The target is von Willebrand factor A domain-containing protein 5A from Otophysi, possibly just one domain of it: MDPLLQLVSLLQLVSLQKASGCWELNASLAAVFGKTESEVANHRPAQVDGSVWATVLALIWLYACRSDDQVEWQFVAMKAASWIRSQKPEGLSQCVSDGNVLLGGQVTEGMLGI

The starting binder is a 121-residue nanobody: QVQLVESGGGLVQAGGSLRLSCTASGYTFNLLAMAWYRQAPGKERELVAAILNTGRLKYADSVKGRFTISRDNTKNTVSLQMDSLKPEDTAVYYCNAVRLNGETYRFEHFWGQGTQVTVSS

The site is mostly helical. Target Leu4, Leu5, Leu7, Val8 and Leu11 form a hydrophobic patch, with the acidic Asp2 and Glu72 nearby and Ala27, Ser28 and Ala31 on another helical stretch. Numbering runs sequentially along each chain and follows no antibody scheme. Every structure and every effect on binding here comes from computation, not experiment.

Binder Ala35, in CDR1, only grazes target Leu4. How would you characterise the impact of A35D on the bound state?

Result: The modelled bound state is greatly destabilised, and the starting design remains the parent sequence. No reliable pose emerges, perhaps because a carboxylate is costly to bury beside a leucine.

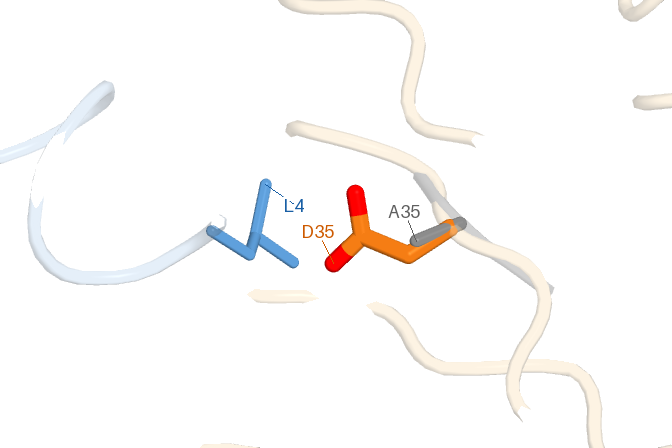
A35D is laid onto the parent's pose near target Leu4, with the old side chain gray, the new one orange and the target blue. The close-ups each come from a single predicted structure, whose polar contacts are dashed; the text goes by what most predictions agree on, which may be fewer bonds.

Binder His109, in CDR3, makes marginal contact with target Asp2. If the H109R candidate were made, would it lose its grip?

Result: No, its grip is predicted to tighten, and it becomes the parent sequence. Arg109 forms a salt bridge with target Asp2 and rests against Leu5. The charge pairing probably outweighs the contacts lost elsewhere with target Leu11 and Gln12.

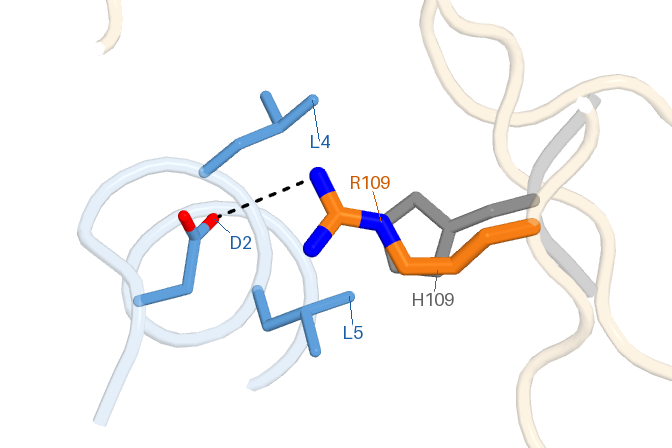
H109R is shown with target Asp2, Leu4 and Leu5.

Binder Val98, in CDR3, sits against target Leu4 and Leu5. What happens to binding with V98A?

Result: Predicted binding goes down, so valine stays. Ala98 reaches target Leu4 but no longer Leu5. New contacts elsewhere, including a salt bridge from binder Lys58 to target Asp69, apparently cannot replace the missing hydrophobic bulk.

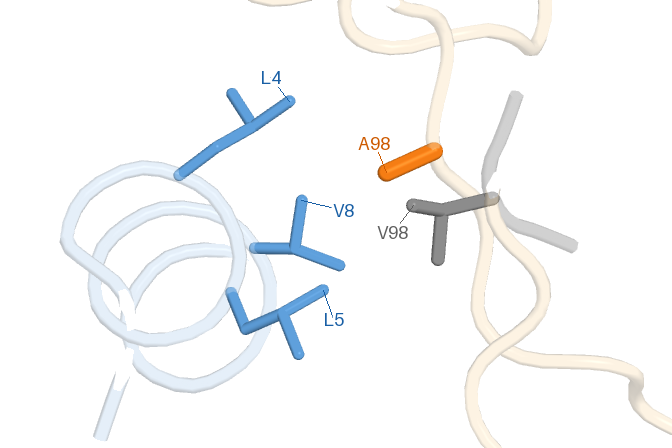
V98A is shown with target Leu4, Leu5 and Val8.

Binder Tyr105, in CDR3, leans on target Ala27. Does Y105L strengthen the binder's hold?

Result: No, computed binding stays roughly where it was, and the mutation is set aside. Leucine also meets target Ala27, suggesting that this contact needs no aromatic ring.

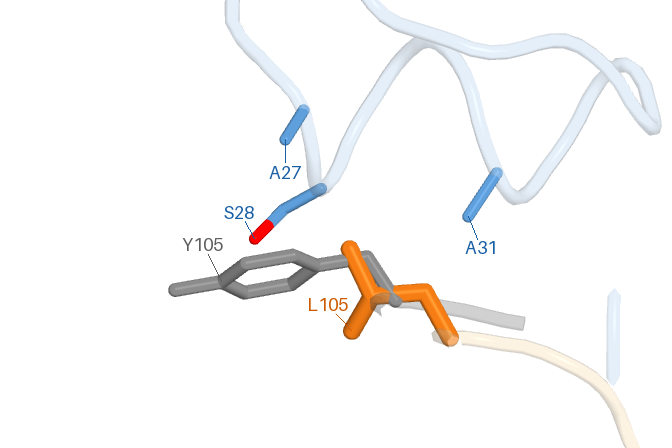
Y105L is shown with target Ala27, Ser28 and Ala31.

Y105F removes just the hydroxyl from that same tyrosine beside target Ala27. Should we expect the binder to improve?

Result: No, expect no meaningful change, and the parent keeps tyrosine. Phenylalanine touches target Ala27 and Ser28, and the hydroxyl seems dispensable.

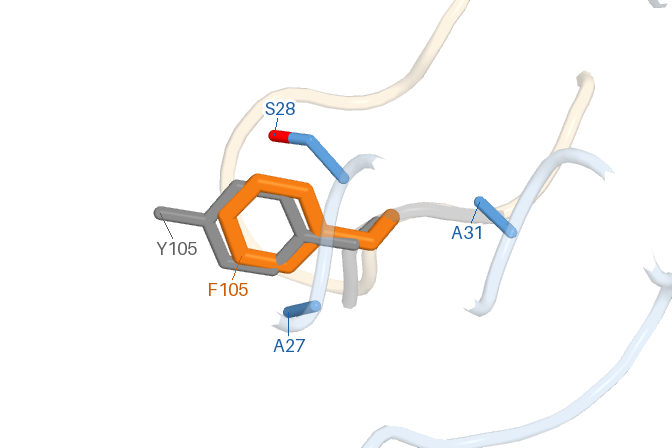
Y105F is shown with target Ala27, Ser28 and Ala31.

Binder Lys58, in CDR2, lies against target Leu7. Can you tell me whether K58H loses or gains affinity relative to the parent sequence?

Result: Neither gain nor loss is predicted, so lysine stays. Histidine preserves the contact with target Leu7, which may depend more on surface than on charge.

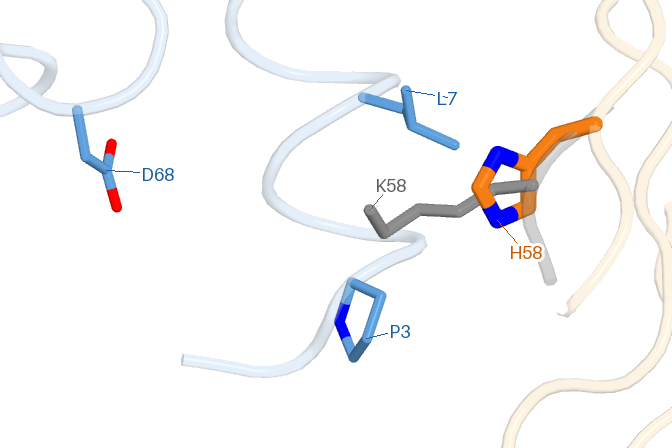
K58H is shown with target Pro3, Leu7 and Asp68.

Binder Arg106, in CDR3, just brushes target Thr36. How does R106K affect the bound state?

Result: Its modelled stability is essentially unaltered, and arginine stays. Lysine makes no lasting contact with the target, as might be expected of a peripheral position.

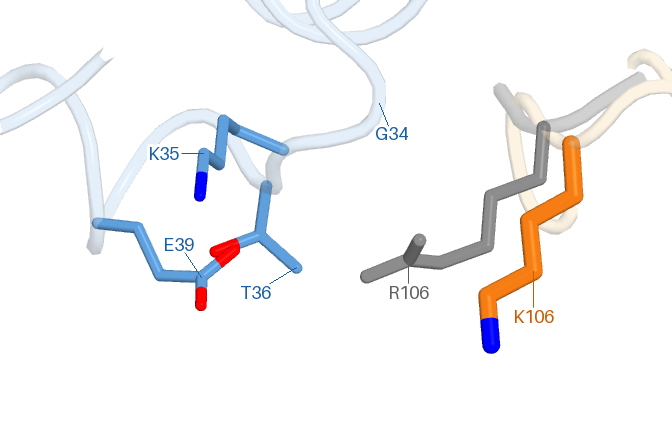
R106K is shown with target Gly34, Lys35, Thr36 and Glu39.

Binder Ala50 in CDR2 and Leu100 in CDR3 scarcely reach target Leu4 and Gln12, respectively. Would the A50F/L100I candidate lose its grip?

Result: No, its predicted grip is about the same, and neither mutation is kept. Phe50 meets target Leu4 and Leu7, while Ile100 remains marginal. However, binder Tyr37 loses target Leu4, and binder Leu52 loses target Leu7 and Leu11, so gains and losses may cancel.

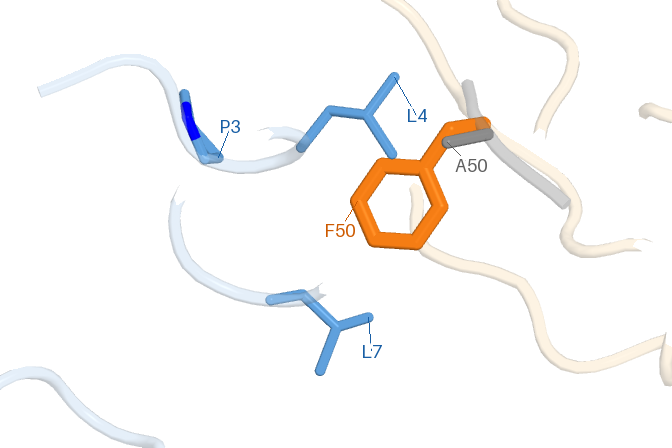
A50F is shown with target Pro3, Leu4 and Leu7.

Return to binder Val98, against target Leu4 and Leu5. What happens to binding with V98L?

Result: It is predicted to stay put, and the parent is unchanged. Leucine keeps target Leu4 but trades Leu5 for Val8, apparently redistributing the packing without improving it.

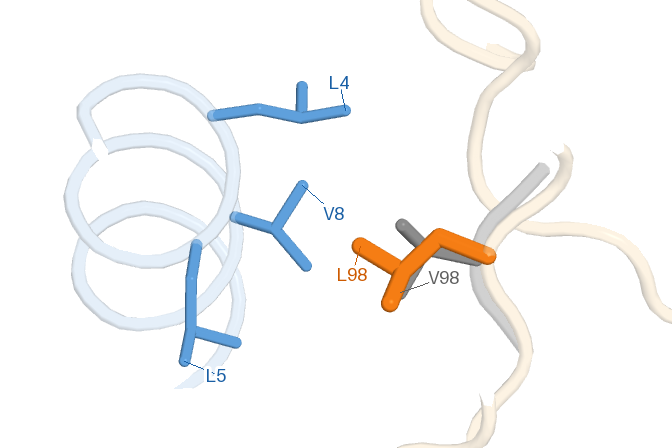
V98L is shown with target Leu4, Leu5 and Val8.

Binder Asn53, in CDR2, has no stable partner on the target, while Val98 touches target Leu4 and Leu5. Does N53S/V98I strengthen the hold?

Result: Yes, computed binding strengthens, and both mutations enter the parent sequence. Ser53 grazes target Leu11, and Ile98 meets target Leu4 and Val8. Leucine reaches those same partners without benefit, so the contacts alone do not explain the gain. Isoleucine's beta-branched shape may fit better, but neither mutation is tested alone.

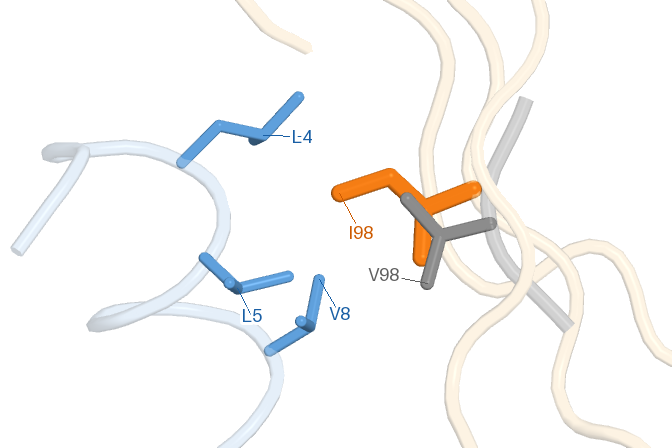
V98I is shown with target Leu4, Leu5 and Val8.

Binder Phe107, in CDR3, covers target Leu5, Val8 and Ser9. If we introduce F107W, should we expect improvement?

Result: Yes, improvement is expected, and this candidate becomes the parent. Tryptophan keeps those contacts and adds a hydrogen bond to the backbone of target Ala31, while binder Leu100 settles against target Gln12 and Ala31. The larger ring and its NH donor, which phenylalanine lacks, plausibly account for the gain.

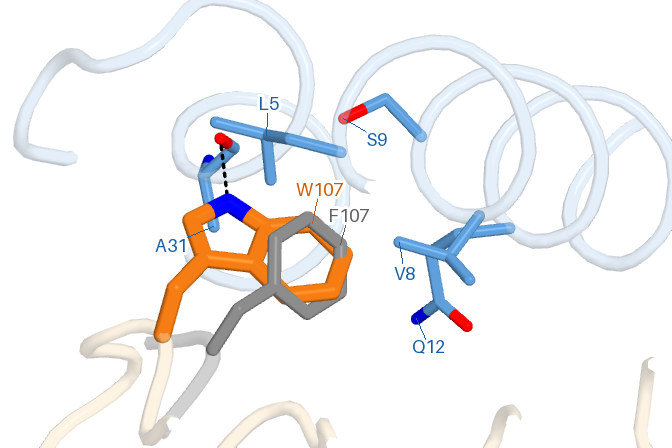
F107W is shown with target Leu5, Val8, Ser9, Gln12 and Ala31.

Binder Leu52, in CDR2, nestles against target Leu7 and Leu11. Would you say L52Y loses or gains affinity?

Result: It loses a great deal of predicted affinity, so leucine stays. Tyrosine spreads across target Leu4, Leu7, Val8 and Leu11, while binder Lys58 loses target Leu7. Touching more need not mean fitting better: the ring may crowd the patch or bury its hydroxyl without a partner.

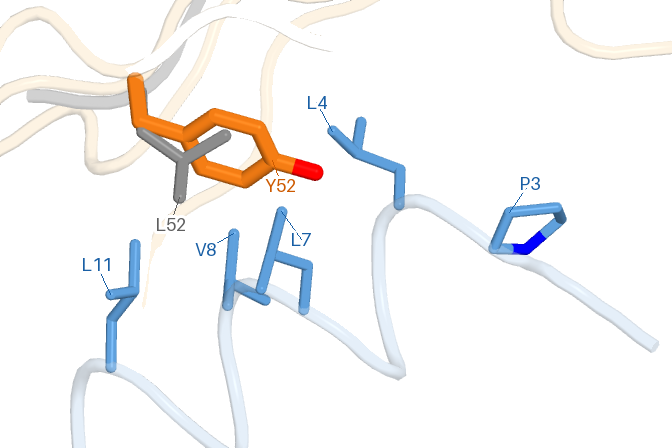
L52Y is shown with target Pro3, Leu4, Leu7, Val8 and Leu11.

Binder Leu32 in CDR1 touches target Val8, and binder Thr54 in CDR2 touches target Leu11. What does L32I/T54I do to the bound state?

Result: The modelled complex is strongly destabilised, and the pair is dropped. Both isoleucines keep the old partners, but packing shifts elsewhere: binder Ala35 and Tyr37 lose target Leu4, and binder Ile98 loses target Leu5. Other contacts form, so the size of the decline is unexplained, and neither mutation can be singled out.

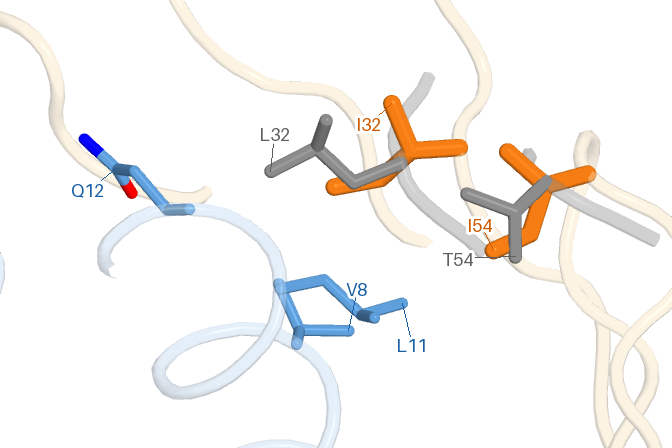
L32I/T54I is shown with target Val8, Leu11 and Gln12.

Binder Tyr105 rests on target Ala27 and Ser28, while binder Trp107 covers target Leu5, Val8 and Ser9 and bonds to the Ala31 backbone. Would Y105W/W107L loosen the grip?

Result: Yes, the predicted grip loosens, and the parent stands. Trp105 keeps its predecessor's partners and adds a hydrogen bond from its backbone to target Gln12. Leu107 touches only target Val8 and Gln12. Losing the bond to target Ala31 may contribute, though the mutations are not separated.

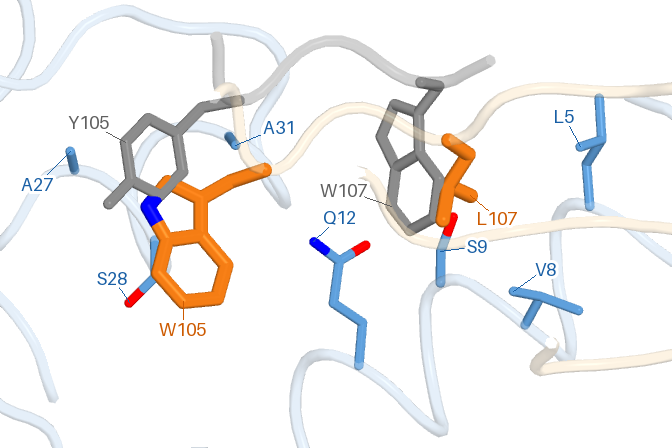
Y105W/W107L is shown with target Leu5, Val8, Ser9, Gln12, Ala27, Ser28 and Ala31.

In the current parent, binder Ile98 contacts target Leu4, Leu5 and Val8. What happens to binding with I98K?

Result: Predicted binding falls sharply, so isoleucine stays. Lysine keeps target Leu4 and Leu5, loses Val8 and forms a salt bridge with Asp2, but binder Arg109 loses its own bridge to that aspartate. The candidate seems merely to swap ion pairs while paying to place a charge among hydrophobic side chains.

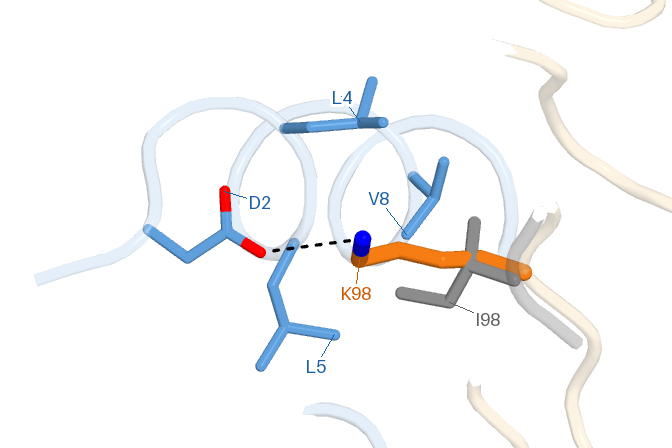
I98K is shown with target Asp2, Leu4, Leu5 and Val8.

Binder Asn96, at the base of CDR3, lightly skims target Leu4. Does N96F strengthen the hold?

Result: No, computed binding weakens, and asparagine stays. Phe96 presses against target Leu4, but binder Ala35 and Ile98 both lose that residue, and Ile98 also loses target Leu5. The ring probably displaces better packing than it supplies.

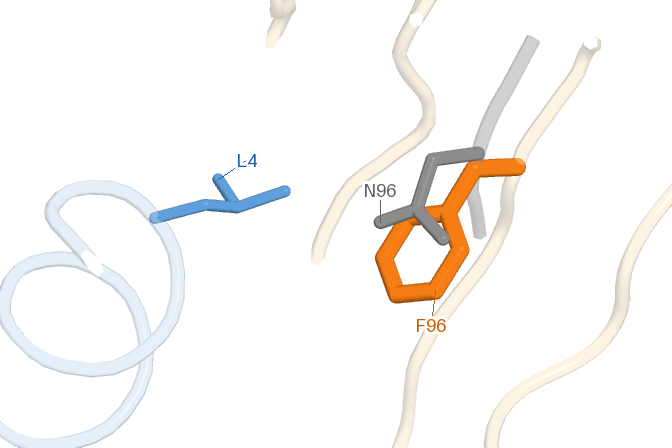
N96F is shown with target Leu4.

Binder Leu52 meets target Leu7 and Leu11, and binder Trp107 engages target Leu5, Val8, Ser9 and Ala31. Should we expect L52K/W107N to improve the binder?

Result: No, expect a steep decline, and neither mutation is kept. There is no dependable pose from which to read contacts. Making both side chains polar probably strips away much of the cover for the hydrophobic patch.

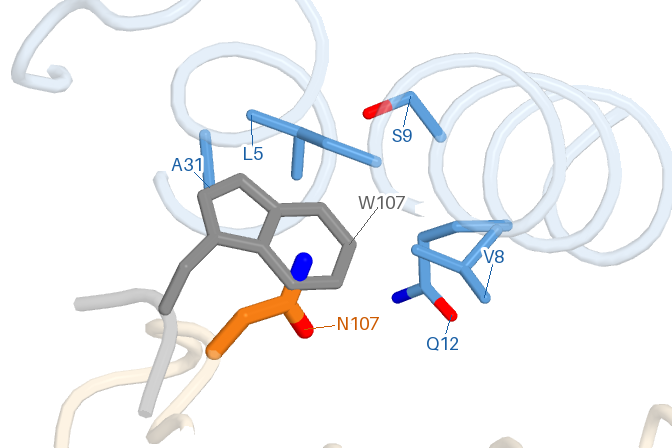
W107N is laid onto the parent's pose near target Leu5, Val8, Ser9, Gln12 and Ala31.

The best design overall carries N53S/V98I/F107W/H109R. Its interface is modelled with confidence, and it is predicted to bind far better than the starting nanobody.

Its sequence is: QVQLVESGGGLVQAGGSLRLSCTASGYTFNLLAMAWYRQAPGKERELVAAILSTGRLKYADSVKGRFTISRDNTKNTVSLQMDSLKPEDTAVYYCNAIRLNGETYRWERFWGQGTQVTVSS

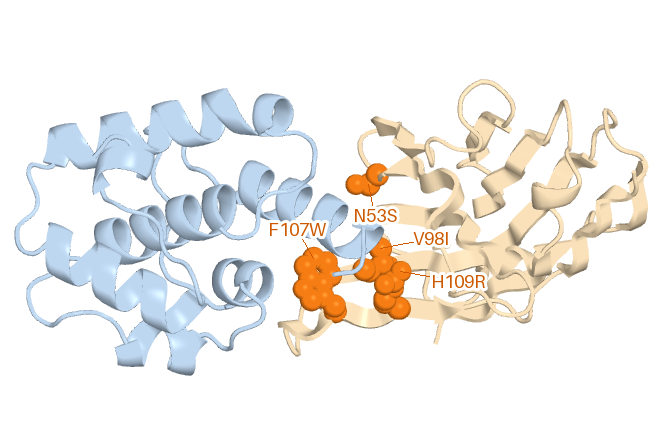
The whole final complex is shown with the target pale blue, the binder pale orange and the side chains that differ from the start as orange spheres.

So what does this target want? The predictions favor closely fitted, nonpolar side chains over its leucine-rich helix. On the binder, that means Leu52 against target Leu7 and Leu11, and an aliphatic residue larger than alanine at 98, with isoleucine alongside Ser53 faring best. They favor tryptophan at 107, which covers the helix and bonds to the backbone of target Ala31, and arginine at 109, paired with target Asp2. The best model also retains the hydrogen bond from binder Tyr37 to target Asp2 and the salt bridge from binder Arg56 to target Glu72, though no mutation tests either.

Binder positions 58, 105 and 106 tolerate the single mutations tried. The predictions disfavor aspartate at 35, lysine at 98, aromatic bulk at 52 or 96, and the pairs L32I/T54I, Y105W/W107L and L52K/W107N. In general, they favor keeping charge at the rim of the hydrophobic patch and adding bulk only where the neighbouring packing can accommodate it.